The target was the KTSC domain-containing protein from Luteibacter pinisoli.

Target sequence: MMRERVDSSVMAAIGYDPDAQVMEVEFVSGAVYRYAPVSGALYARFRTASSLGQFFDAYIRDVVPFTRLV

Starting antibody Fv, numbered sequentially along each chain: VH: EVQLVESGGGLVQPGGSLRLSCVASGLSFRYRDVSWVRQAPGKGLEWVSAISGPRSRIYYSDSVKGRFTISRDSSMNTLYLQMDSLRVEDTAVYFCARDPSDSDDDYYEPTDYFAYWGQGTLVTVSS VL: QSVVTQPPSVSAAPGQKVTISCSGGSFNLEEQDVSWYQQLPGTAPKLLIYDNSKRPSGIPDRFSGSKSGTSATLDITGLQTGDEADYYCGTYDSIAHQQVFGGGTKLTVL

Predicted starting complex, target first:
């Protein structure tokens, strides 16, 4: 999956596959997590949020199923 | 040396109250995912309550919601469970448990397992 | 009750292998990592396996974990009498916003 670099103190890059509804998040630590299912609506709200870290903590971290890739 | 030490258990009548404490040394509760997990005699592990993430989101199991209150004091490195309106089915050993993180910089990362466990404190609710 | 299920008991002779399963049923374990805990009689749980198959420092390699589809397994080889314990799988339930445990499996070493 291609990840785009982002401007965040917490996250380094984010990738999304709309057909699979899978999101990958790379943290500044180098850890990479896979989130699924992530709807296109949720992803769009995330990428347009004023703070990626605050949105992630509020709507993704404890809510969306995840596995650690790296 | 990492330790979690629970205290405050004891014998109490139905309808009574107890306050459990868990004091950590060698690791921090600040911004971490910390939980109470209980085990009734001869039964399995049951998650009870957690404080999660940097915003300290609080979650309760349905069996304790409205009766138990979780809190933490980061300056004392202590997790609390205030248990009110106790019932016989609340009889259990109560463990505190904490996420694996050993760094102050990764508290936004999610957690889904407990690396650190205390020894437990026994709560007996009987008339 | 639990969104993940385990057999209530398993047994084998010293030196043999056992496999303990953890099944998600309708709960999709493919989307969540699984952990395993050992609870020796009268003691607190101890982390045995995390991220499906990783061992913390100090856990011997005769304990191994794996996950395939909606099921996870813990394999214990070279069984010793000291392995007699209860074993729990754990995962995160995003709908209920909580950690969940299987019902536990009692291992008897005969």
């Amino acid at each position: 999956m291609m990840r785009e670099r982002v401007d965040s103190s917490v996250m380094a890059a984010i990738g999304y596959d709309p057909d699979a509804q899978v999101m990958e998040v790379e943290f500044v630590s180098g850890a990479v997590y896979r989130y699924a299912p992530v709807s296109g609506a949720l992803y769009a709200r995330f990428r347009t949020a004023s703070s990626l870290g605050q949105f992630f903590d509020a709507y993704i971290r404890d809510v969306v199923p995840f596995t650690r890739l790296v | 040396e990492v330790q979690l030490v629970e205290s405050g258990g004891g014998l109490v009548q139905p309808g009574g109250s107890l306050r459990l404490s868990c004091v950590a040394s060698g690791l921090s509760f600040r911004y971490r995912d910390v939980s109470w997990v209980r085990q009734a005699p001869g039964k399995g592990l049951e998650w009870v309550s957690a404080i999660s993430g940097p915003r300290s989101r609080i979650y309760y199991s349905d069996s304790v919601k409205g009766r138990f209150t979780i809190s933490r004091d980061s300056s004392m490195n202590t997790l609390y469970l205030q248990m009110d309106s106790l019932r016989v089915e609340d009889t259990a050993v109560y463990f505190c448990a904490r996420d694996p993180s050993d760094s102050d910089d990764d508290y936004y990362e999610p957690t889904d397992y407990f690396a650190y466990w205390g020894q437990g404190t026994l709560v007996t609710v009987s008339s | 009750q639990s969104v993940v299920t385990q057999p209530p008991s398993v047994s084998a002779a010293p030196g043999q292998k056992v496999t303990i399963s953890c099944s998600g049923g309708s709960f999709n374990l493919e989307e969540q990592d699984v952990s395993w805990y050992q609870q020796l009689p009268g003691t607190a749980p101890k982390l045995l396996i995390y991220d499906n198959s990783k061992r913390p420092s100090g856990i011997p390699d005769r304990f191994s974990g794996s996950k395939s589809g909606t099921s996870a397994t813990l394999d214990i080889t070279g069984l010793q009498t000291g392995d007699e314990a209860d074993y729990y799988c754990g995962t995160y339930d995003s709908i209920a916003h909580q950690q969940v445990f299987g019902g536990g499996t009692k291992l008897t070493v005969l």

All structures and effects on binding were computed, and none was measured in an experiment.

Relative to the starting design, the first baseline, heavy-chain S52D was predicted to bind far worse. The serine, in CDR-H2, had hydrogen-bonded to target R61 and D62. The variant could not be placed reliably on the target, but an aspartate so close to target D62 may have been repelled.

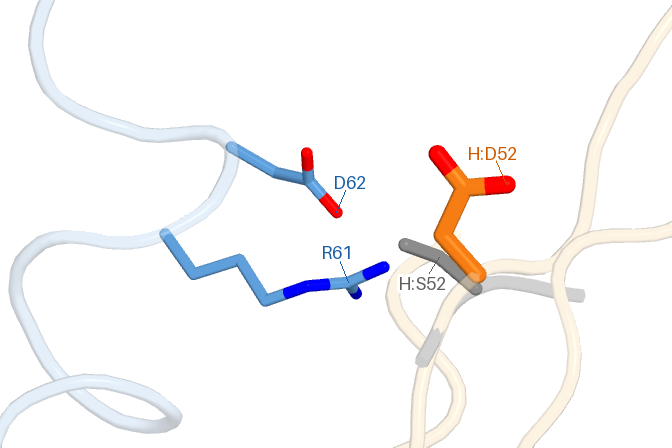
Heavy-chain S52D beside target R61 and D62, with the old side chain in gray, the new one in orange and target residues in blue. These views use one predicted model apiece and draw its polar contacts as dashes; a bond that most other predictions lack is treated as absent in the text.

Under heavy-chain R57Q, in CDR-H2, predicted binding was essentially unaffected. The arginine had lain against target D57 and A58, with a salt bridge and a backbone hydrogen bond to the former. Glutamine only grazed target D62. Heavy-chain R55 picked up a hydrogen bond to target D57 and contact with A58, which may have compensated. The baseline stayed.

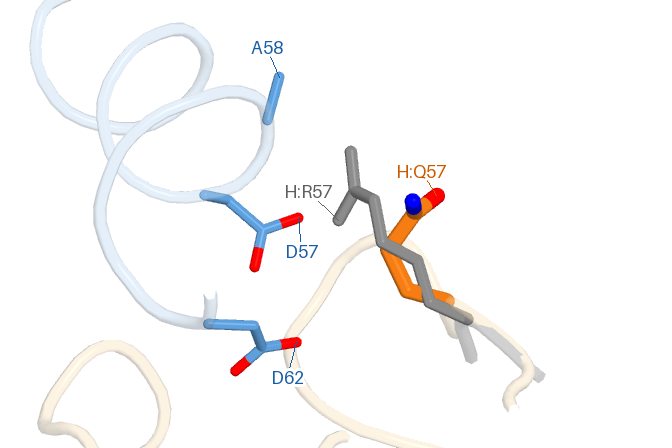
Heavy-chain R57Q with target D57, A58 and D62.

If tested, heavy-chain Y108I with light-chain D33E was expected to come out far behind the baseline. The CDR-H3 tyrosine had rested on target V10, G53 and D57, and its backbone had hydrogen-bonded to R61. The CDR-L1 aspartate had contacted target T67 and the backbone of R68. No dependable model of the complex emerged, and the loss could not be assigned to either replacement.

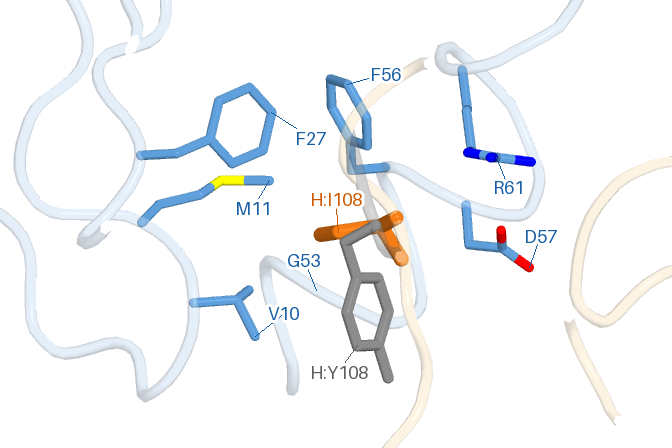
Heavy-chain Y108I among target V10, M11, F27, G53, F56, D57 and R61.

Carrying light-chain Y92P, in CDR-L3, the antibody was predicted to be a weaker binder than the baseline. The tyrosine had hydrogen-bonded to the backbone of target D62. The variant's position on the target was uncertain, but proline has neither the ring's reach nor its hydroxyl, and it may also have distorted the loop.

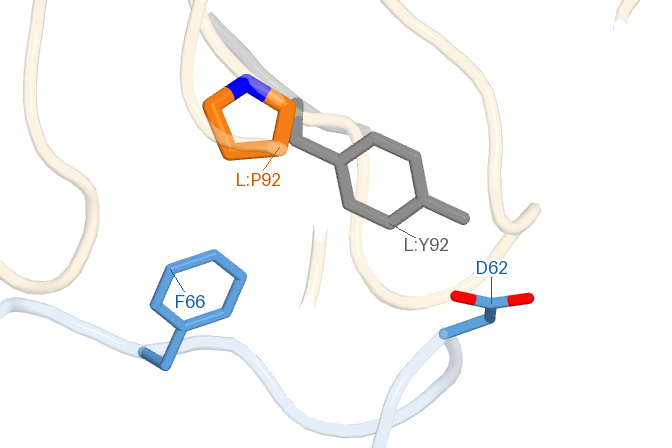
Light-chain Y92P, overlaid on the baseline's pose, with target D62 and F66.

The variant with heavy-chain R55Y and P110W showed a predicted loss of affinity. In CDR-H2, the arginine had formed a salt bridge with target D57. In CDR-H3, the proline had sat against the rings of target Y33 and F66. The modelled arrangement was again unreliable, leaving lost charge and excess bulk as possible causes.

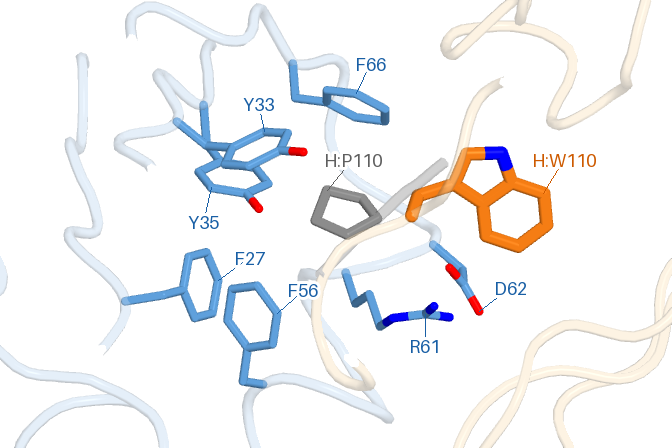
Heavy-chain P110W with target F27, Y33, Y35, F56, R61, D62 and F66.

Relative to the baseline, heavy-chain S52R with light-chain E31G was predicted to bind better. Arginine replaced the serine's hydrogen bonds with packing and a salt bridge to target D62, a plausible charge match where aspartate had fared badly. In CDR-L1, glycine gave up the glutamate's salt bridge to target R34 and backbone bond to F66, and only brushed T67 and R68.

Nearby, heavy-chain R57 gained contact with target D62 and V63, while heavy-chain Y59 lost its hold on target D62 and heavy-chain R55 lost its salt bridge. Neither replacement could be credited alone, and both entered the baseline.

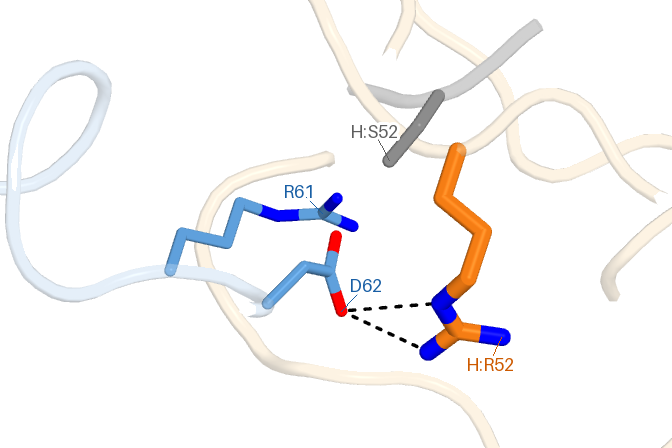
Heavy-chain S52R with target R61 and D62.

Under heavy-chain R52S and S101Y, predicted binding was worse. The restored serine kept a hydrogen bond to target D62 but could not form the salt bridge. Heavy-chain position 101, in CDR-H3, made no lasting contact as serine or tyrosine. This fitted a preference for positive charge at heavy-chain 52, although the tyrosine could also have contributed.

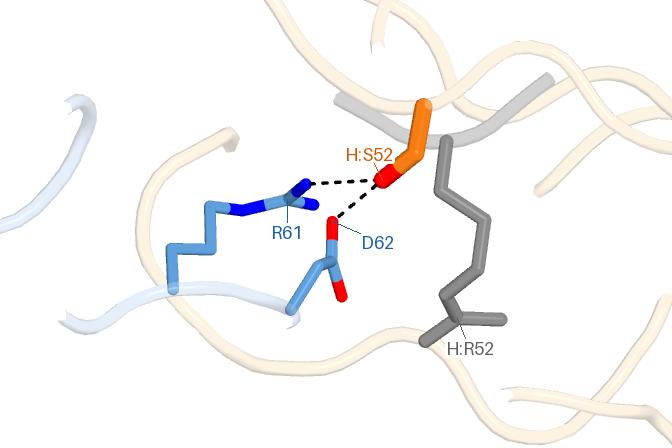
Heavy-chain R52S with target R61 and D62.

If tested, light-chain I95T was expected to come out about level with the baseline. The CDR-L3 isoleucine had leaned on target P65, which the smaller, more polar threonine scarcely reached. Heavy-chain P54 gained contact with target R61. The isoleucine's contact appeared to matter little, and the baseline was unchanged.

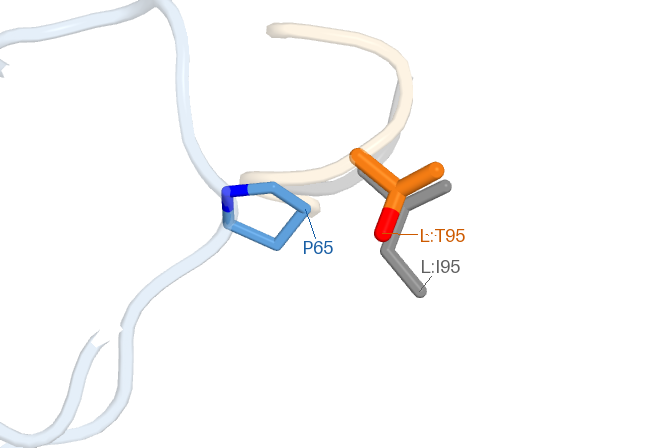
Light-chain I95T beside target P65.

Carrying heavy-chain R32K and T111R, the antibody was predicted to be a stronger binder than the baseline. Neither position, in CDR-H1 and CDR-H3 respectively, touched the target consistently before or after, so the contacts did not explain the gain. Both replacements were carried forward.

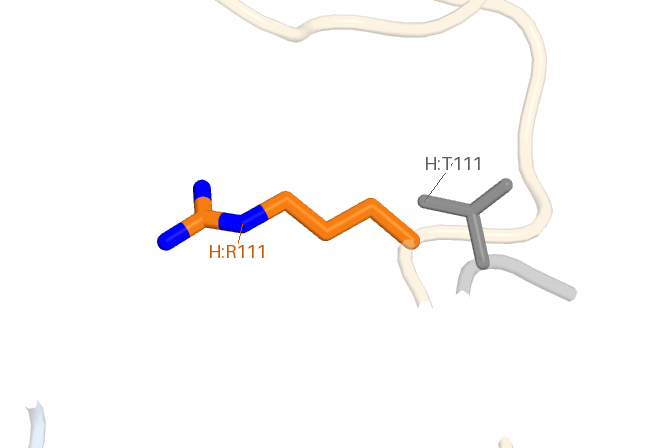
Heavy-chain T111R, with no target residue near enough to be drawn.

The variant with heavy-chain S101R showed a large predicted gain in affinity and became the baseline. The serine had made no persistent contact, and the arginine lay near target R61, a pairing of like charges that is normally unfavorable. Heavy-chain D33 no longer sat near the similarly charged target D62, and light-chain H97 lost contact with target V63. These shifts did not readily account for so large a gain. An effect on the shape of CDR-H3, which is rich in acidic residues, was one possibility.

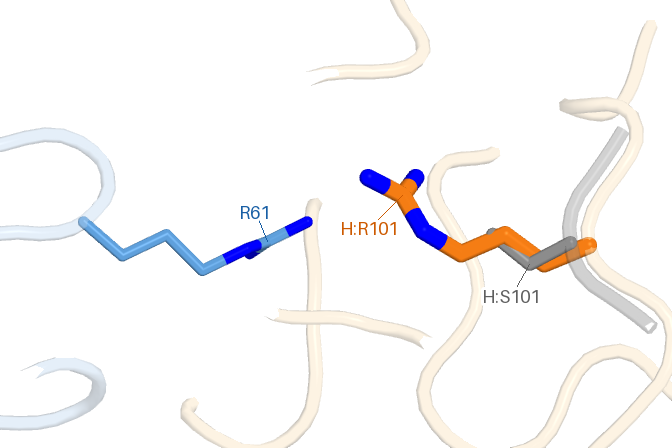
Heavy-chain S101R near target R61.

Relative to the baseline, light-chain Y92D was predicted to bind worse. By this round the tyrosine lay against target F66, which aspartate hardly touched. Light-chain H97 also shifted from target D62 to V63, and heavy-chain D33 again lay near target D62. Together with the proline result, this suggested that the position needed a ring large enough to reach the target.

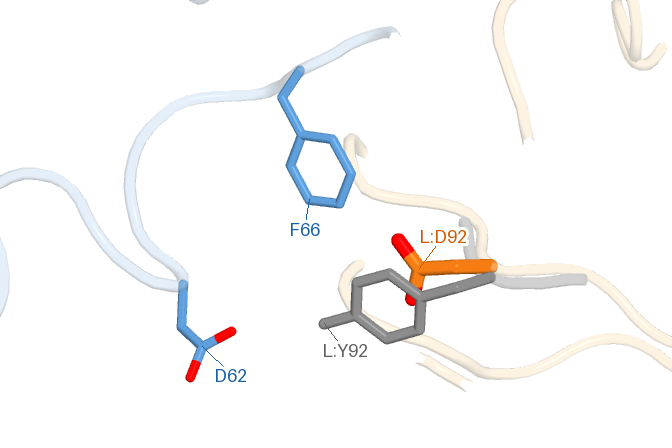
Light-chain Y92D with target D62 and F66.

Under heavy-chain Y107K and light-chain Q32I, predicted binding was about the same, and the baseline stayed. In CDR-H3, lysine lost the tyrosine's packing on target D57 but kept the backbone hydrogen bond to R61, while heavy-chain Y108 took up contact with target D57. In CDR-L1, isoleucine lost the glutamine's hydrogen bond to the backbone of target F66. Light-chain D51 lost a salt bridge to target R68, but the like-charged light-chain K54 also left that residue's vicinity, so the changes may have offset each other.

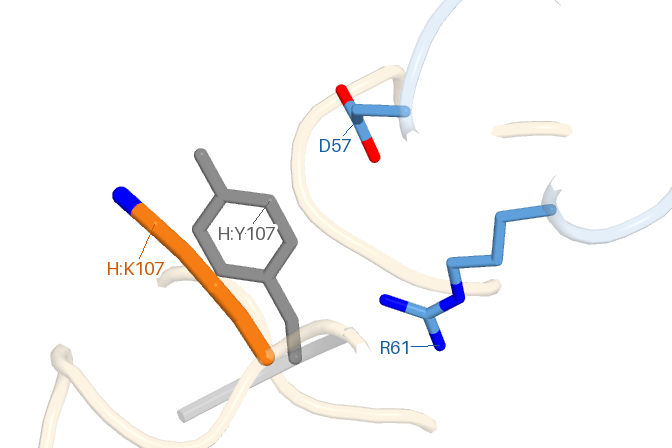
Heavy-chain Y107K with target D57 and R61.

If tested, heavy-chain R55L with light-chain G31L was expected to come out behind the baseline. In this baseline the arginine had a salt bridge to target D57 and contact with A58, and leucine only skimmed both. The glycine had formed a backbone-to-backbone hydrogen bond with target R68, which its replacement lost, merely grazing T67. Glycine may have permitted a closer backbone approach, but either replacement could have caused the decline.

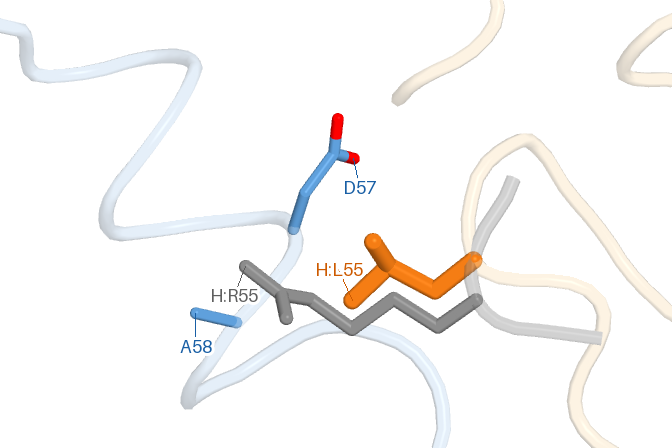
Heavy-chain R55L with target D57 and A58.

Carrying heavy-chain Y59F and light-chain Y92F, the antibody was predicted to bind much like the baseline, which was retained. Each replacement removed only a hydroxyl. In CDR-H2, heavy-chain F59 traded a hydrogen bond to the backbone of target D62 for packing on that residue. Light-chain F92 still rested on target F66, supporting the inference that the ring mattered more than the hydroxyl there.

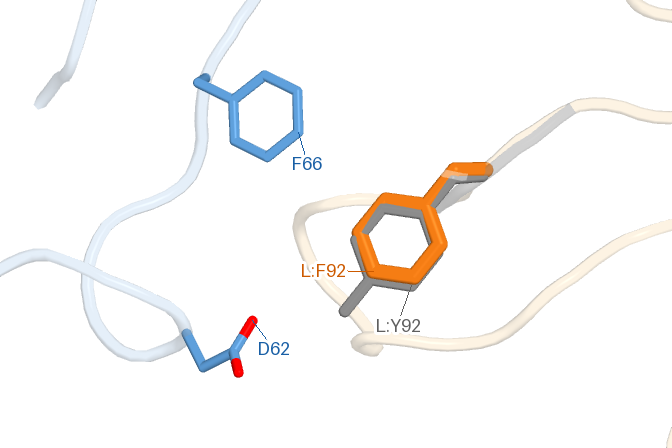
Light-chain Y92F with target D62 and F66.

The variant with heavy-chain G53Q and P110Y showed a predicted loss of affinity. Glutamine, in CDR-H2, remained as marginal to the interface as glycine had been. The proline had nestled against target F27, Y33 and F66. Tyrosine lost target F27 but reached R61 and hydrogen-bonded to Y35, while the salt bridges from heavy-chain D33 to target R61 and heavy-chain R55 to target D57 disappeared. The larger ring may have displaced its neighbors, although removing the glycine could also have strained CDR-H2.

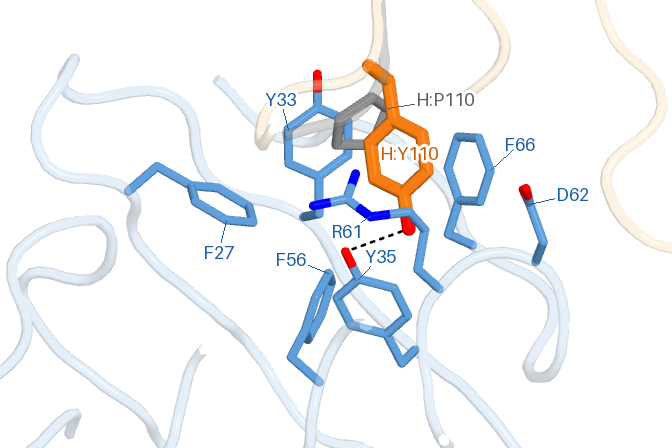
Heavy-chain P110Y with target F27, Y33, Y35, F56, R61, D62 and F66.

Relative to the baseline, light-chain I95V was predicted to bind about equally. Valine, shorter by a carbon, still packed against target P65. As with threonine, the position seemed tolerant of a smaller side chain, and isoleucine stayed.

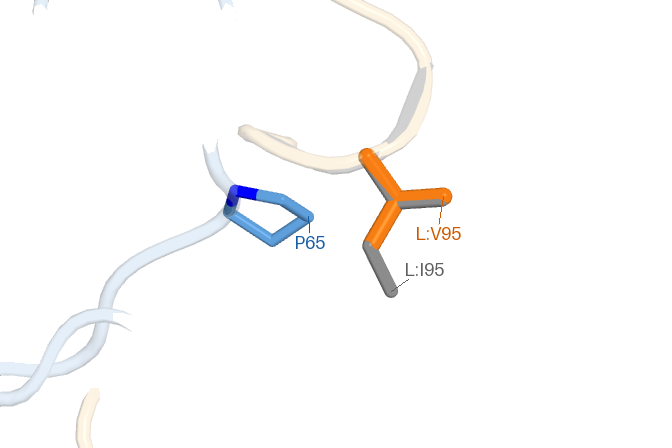
Light-chain I95V beside target P65.

Under heavy-chain Y108L, predicted binding was better, and the variant became the baseline. Leucine kept the tyrosine's contacts with target V10, G53 and F56 and added D57. Heavy-chain R55 exchanged its salt bridge to target D57 for packing. A compact nonpolar side chain probably fitted this largely hydrophobic patch more closely. Isoleucine had been part of a far weaker prediction, so either its branching next to the backbone or the accompanying light-chain D33E may have been responsible.

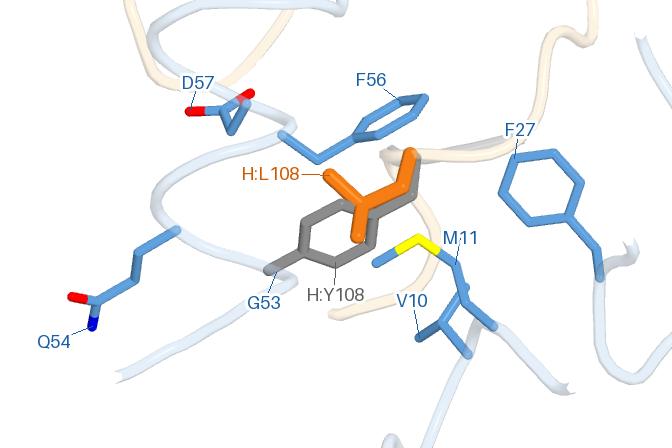
Heavy-chain Y108L among target V10, M11, F27, G53, Q54, F56 and D57.

If tested, heavy-chain Y107F with heavy-chain E109P was expected to come out far behind the baseline. Phenylalanine preserved the tyrosine's contacts with target D57 and R61. The CDR-H3 glutamate had lain along target F27 and Y33 and hydrogen-bonded to S29, whereas proline kept only F27. Light-chain D51 also lost its salt bridge to target R68. Proline was the likelier cause, since it removed a polar contact and could have constrained the loop, but it was not tried alone.

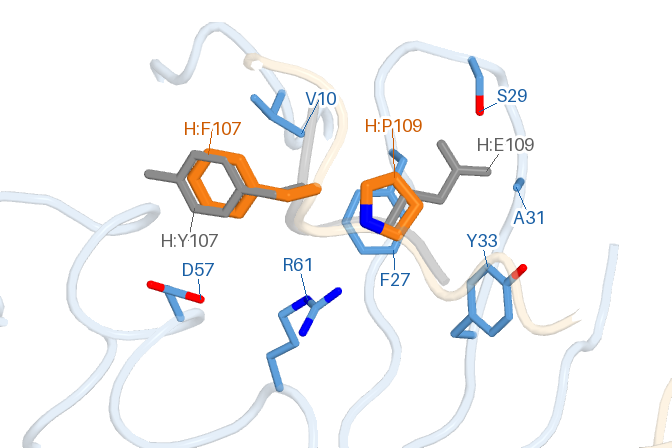
Heavy-chain E109P and Y107F with target V10, F27, S29, A31, Y33, D57 and R61.

The best design carried heavy-chain R32K, S52R, S101R, Y108L and T111R, plus light-chain E31G. It had a confidently modelled interface and was predicted to bind far better than the start.

Final sequence: VH: EVQLVESGGGLVQPGGSLRLSCVASGLSFRYKDVSWVRQAPGKGLEWVSAIRGPRSRIYYSDSVKGRFTISRDSSMNTLYLQMDSLRVEDTAVYFCARDPRDSDDDYLEPRDYFAYWGQGTLVTVSS VL: QSVVTQPPSVSAAPGQKVTISCSGGSFNLEGQDVSWYQQLPGTAPKLLIYDNSKRPSGIPDRFSGSKSGTSATLDITGLQTGDEADYYCGTYDSIAHQQVFGGGTKLTVL

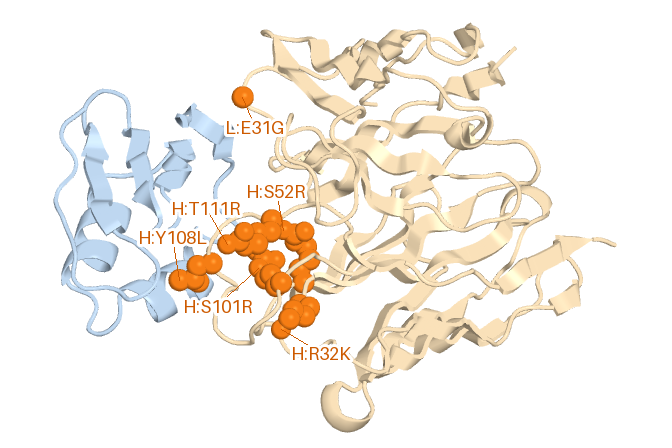
The final complex, with the target in pale blue, the antibody in pale orange and side chains that differ from the start as orange spheres.

The predictions favored a CDR-H3 that fitted closely against the target's nonpolar and aromatic surface: leucine at heavy-chain 108 against target V10, G53 and F56, glutamate at heavy-chain 109 reaching target S29, and proline at heavy-chain 110 against target F27, Y33 and F66. Around target D57 and D62 they favored arginine at heavy-chain 52 and, less certainly, 55, while heavy-chain D33 paired with target R61. Arginine at heavy-chain 101 gave a large predicted gain, and the heavy-chain K32 and R111 pair also helped, in both cases without a clear explanation in the contacts.

On the light chain, the predictions favored an aromatic ring at 92 against target F66, and the best design had G31, D33 and D51 engaging target R68. Heavy-chain 57, 59 and 107 and light-chain 32 and 95 appeared tolerant of change. The clearest things to avoid were aspartate at heavy-chain 52 and proline or aspartate at light-chain 92. Large aromatics at heavy-chain 110, proline at heavy-chain 109 and nonpolar or aromatic residues at heavy-chain 55 were also disfavored, though only in paired replacements.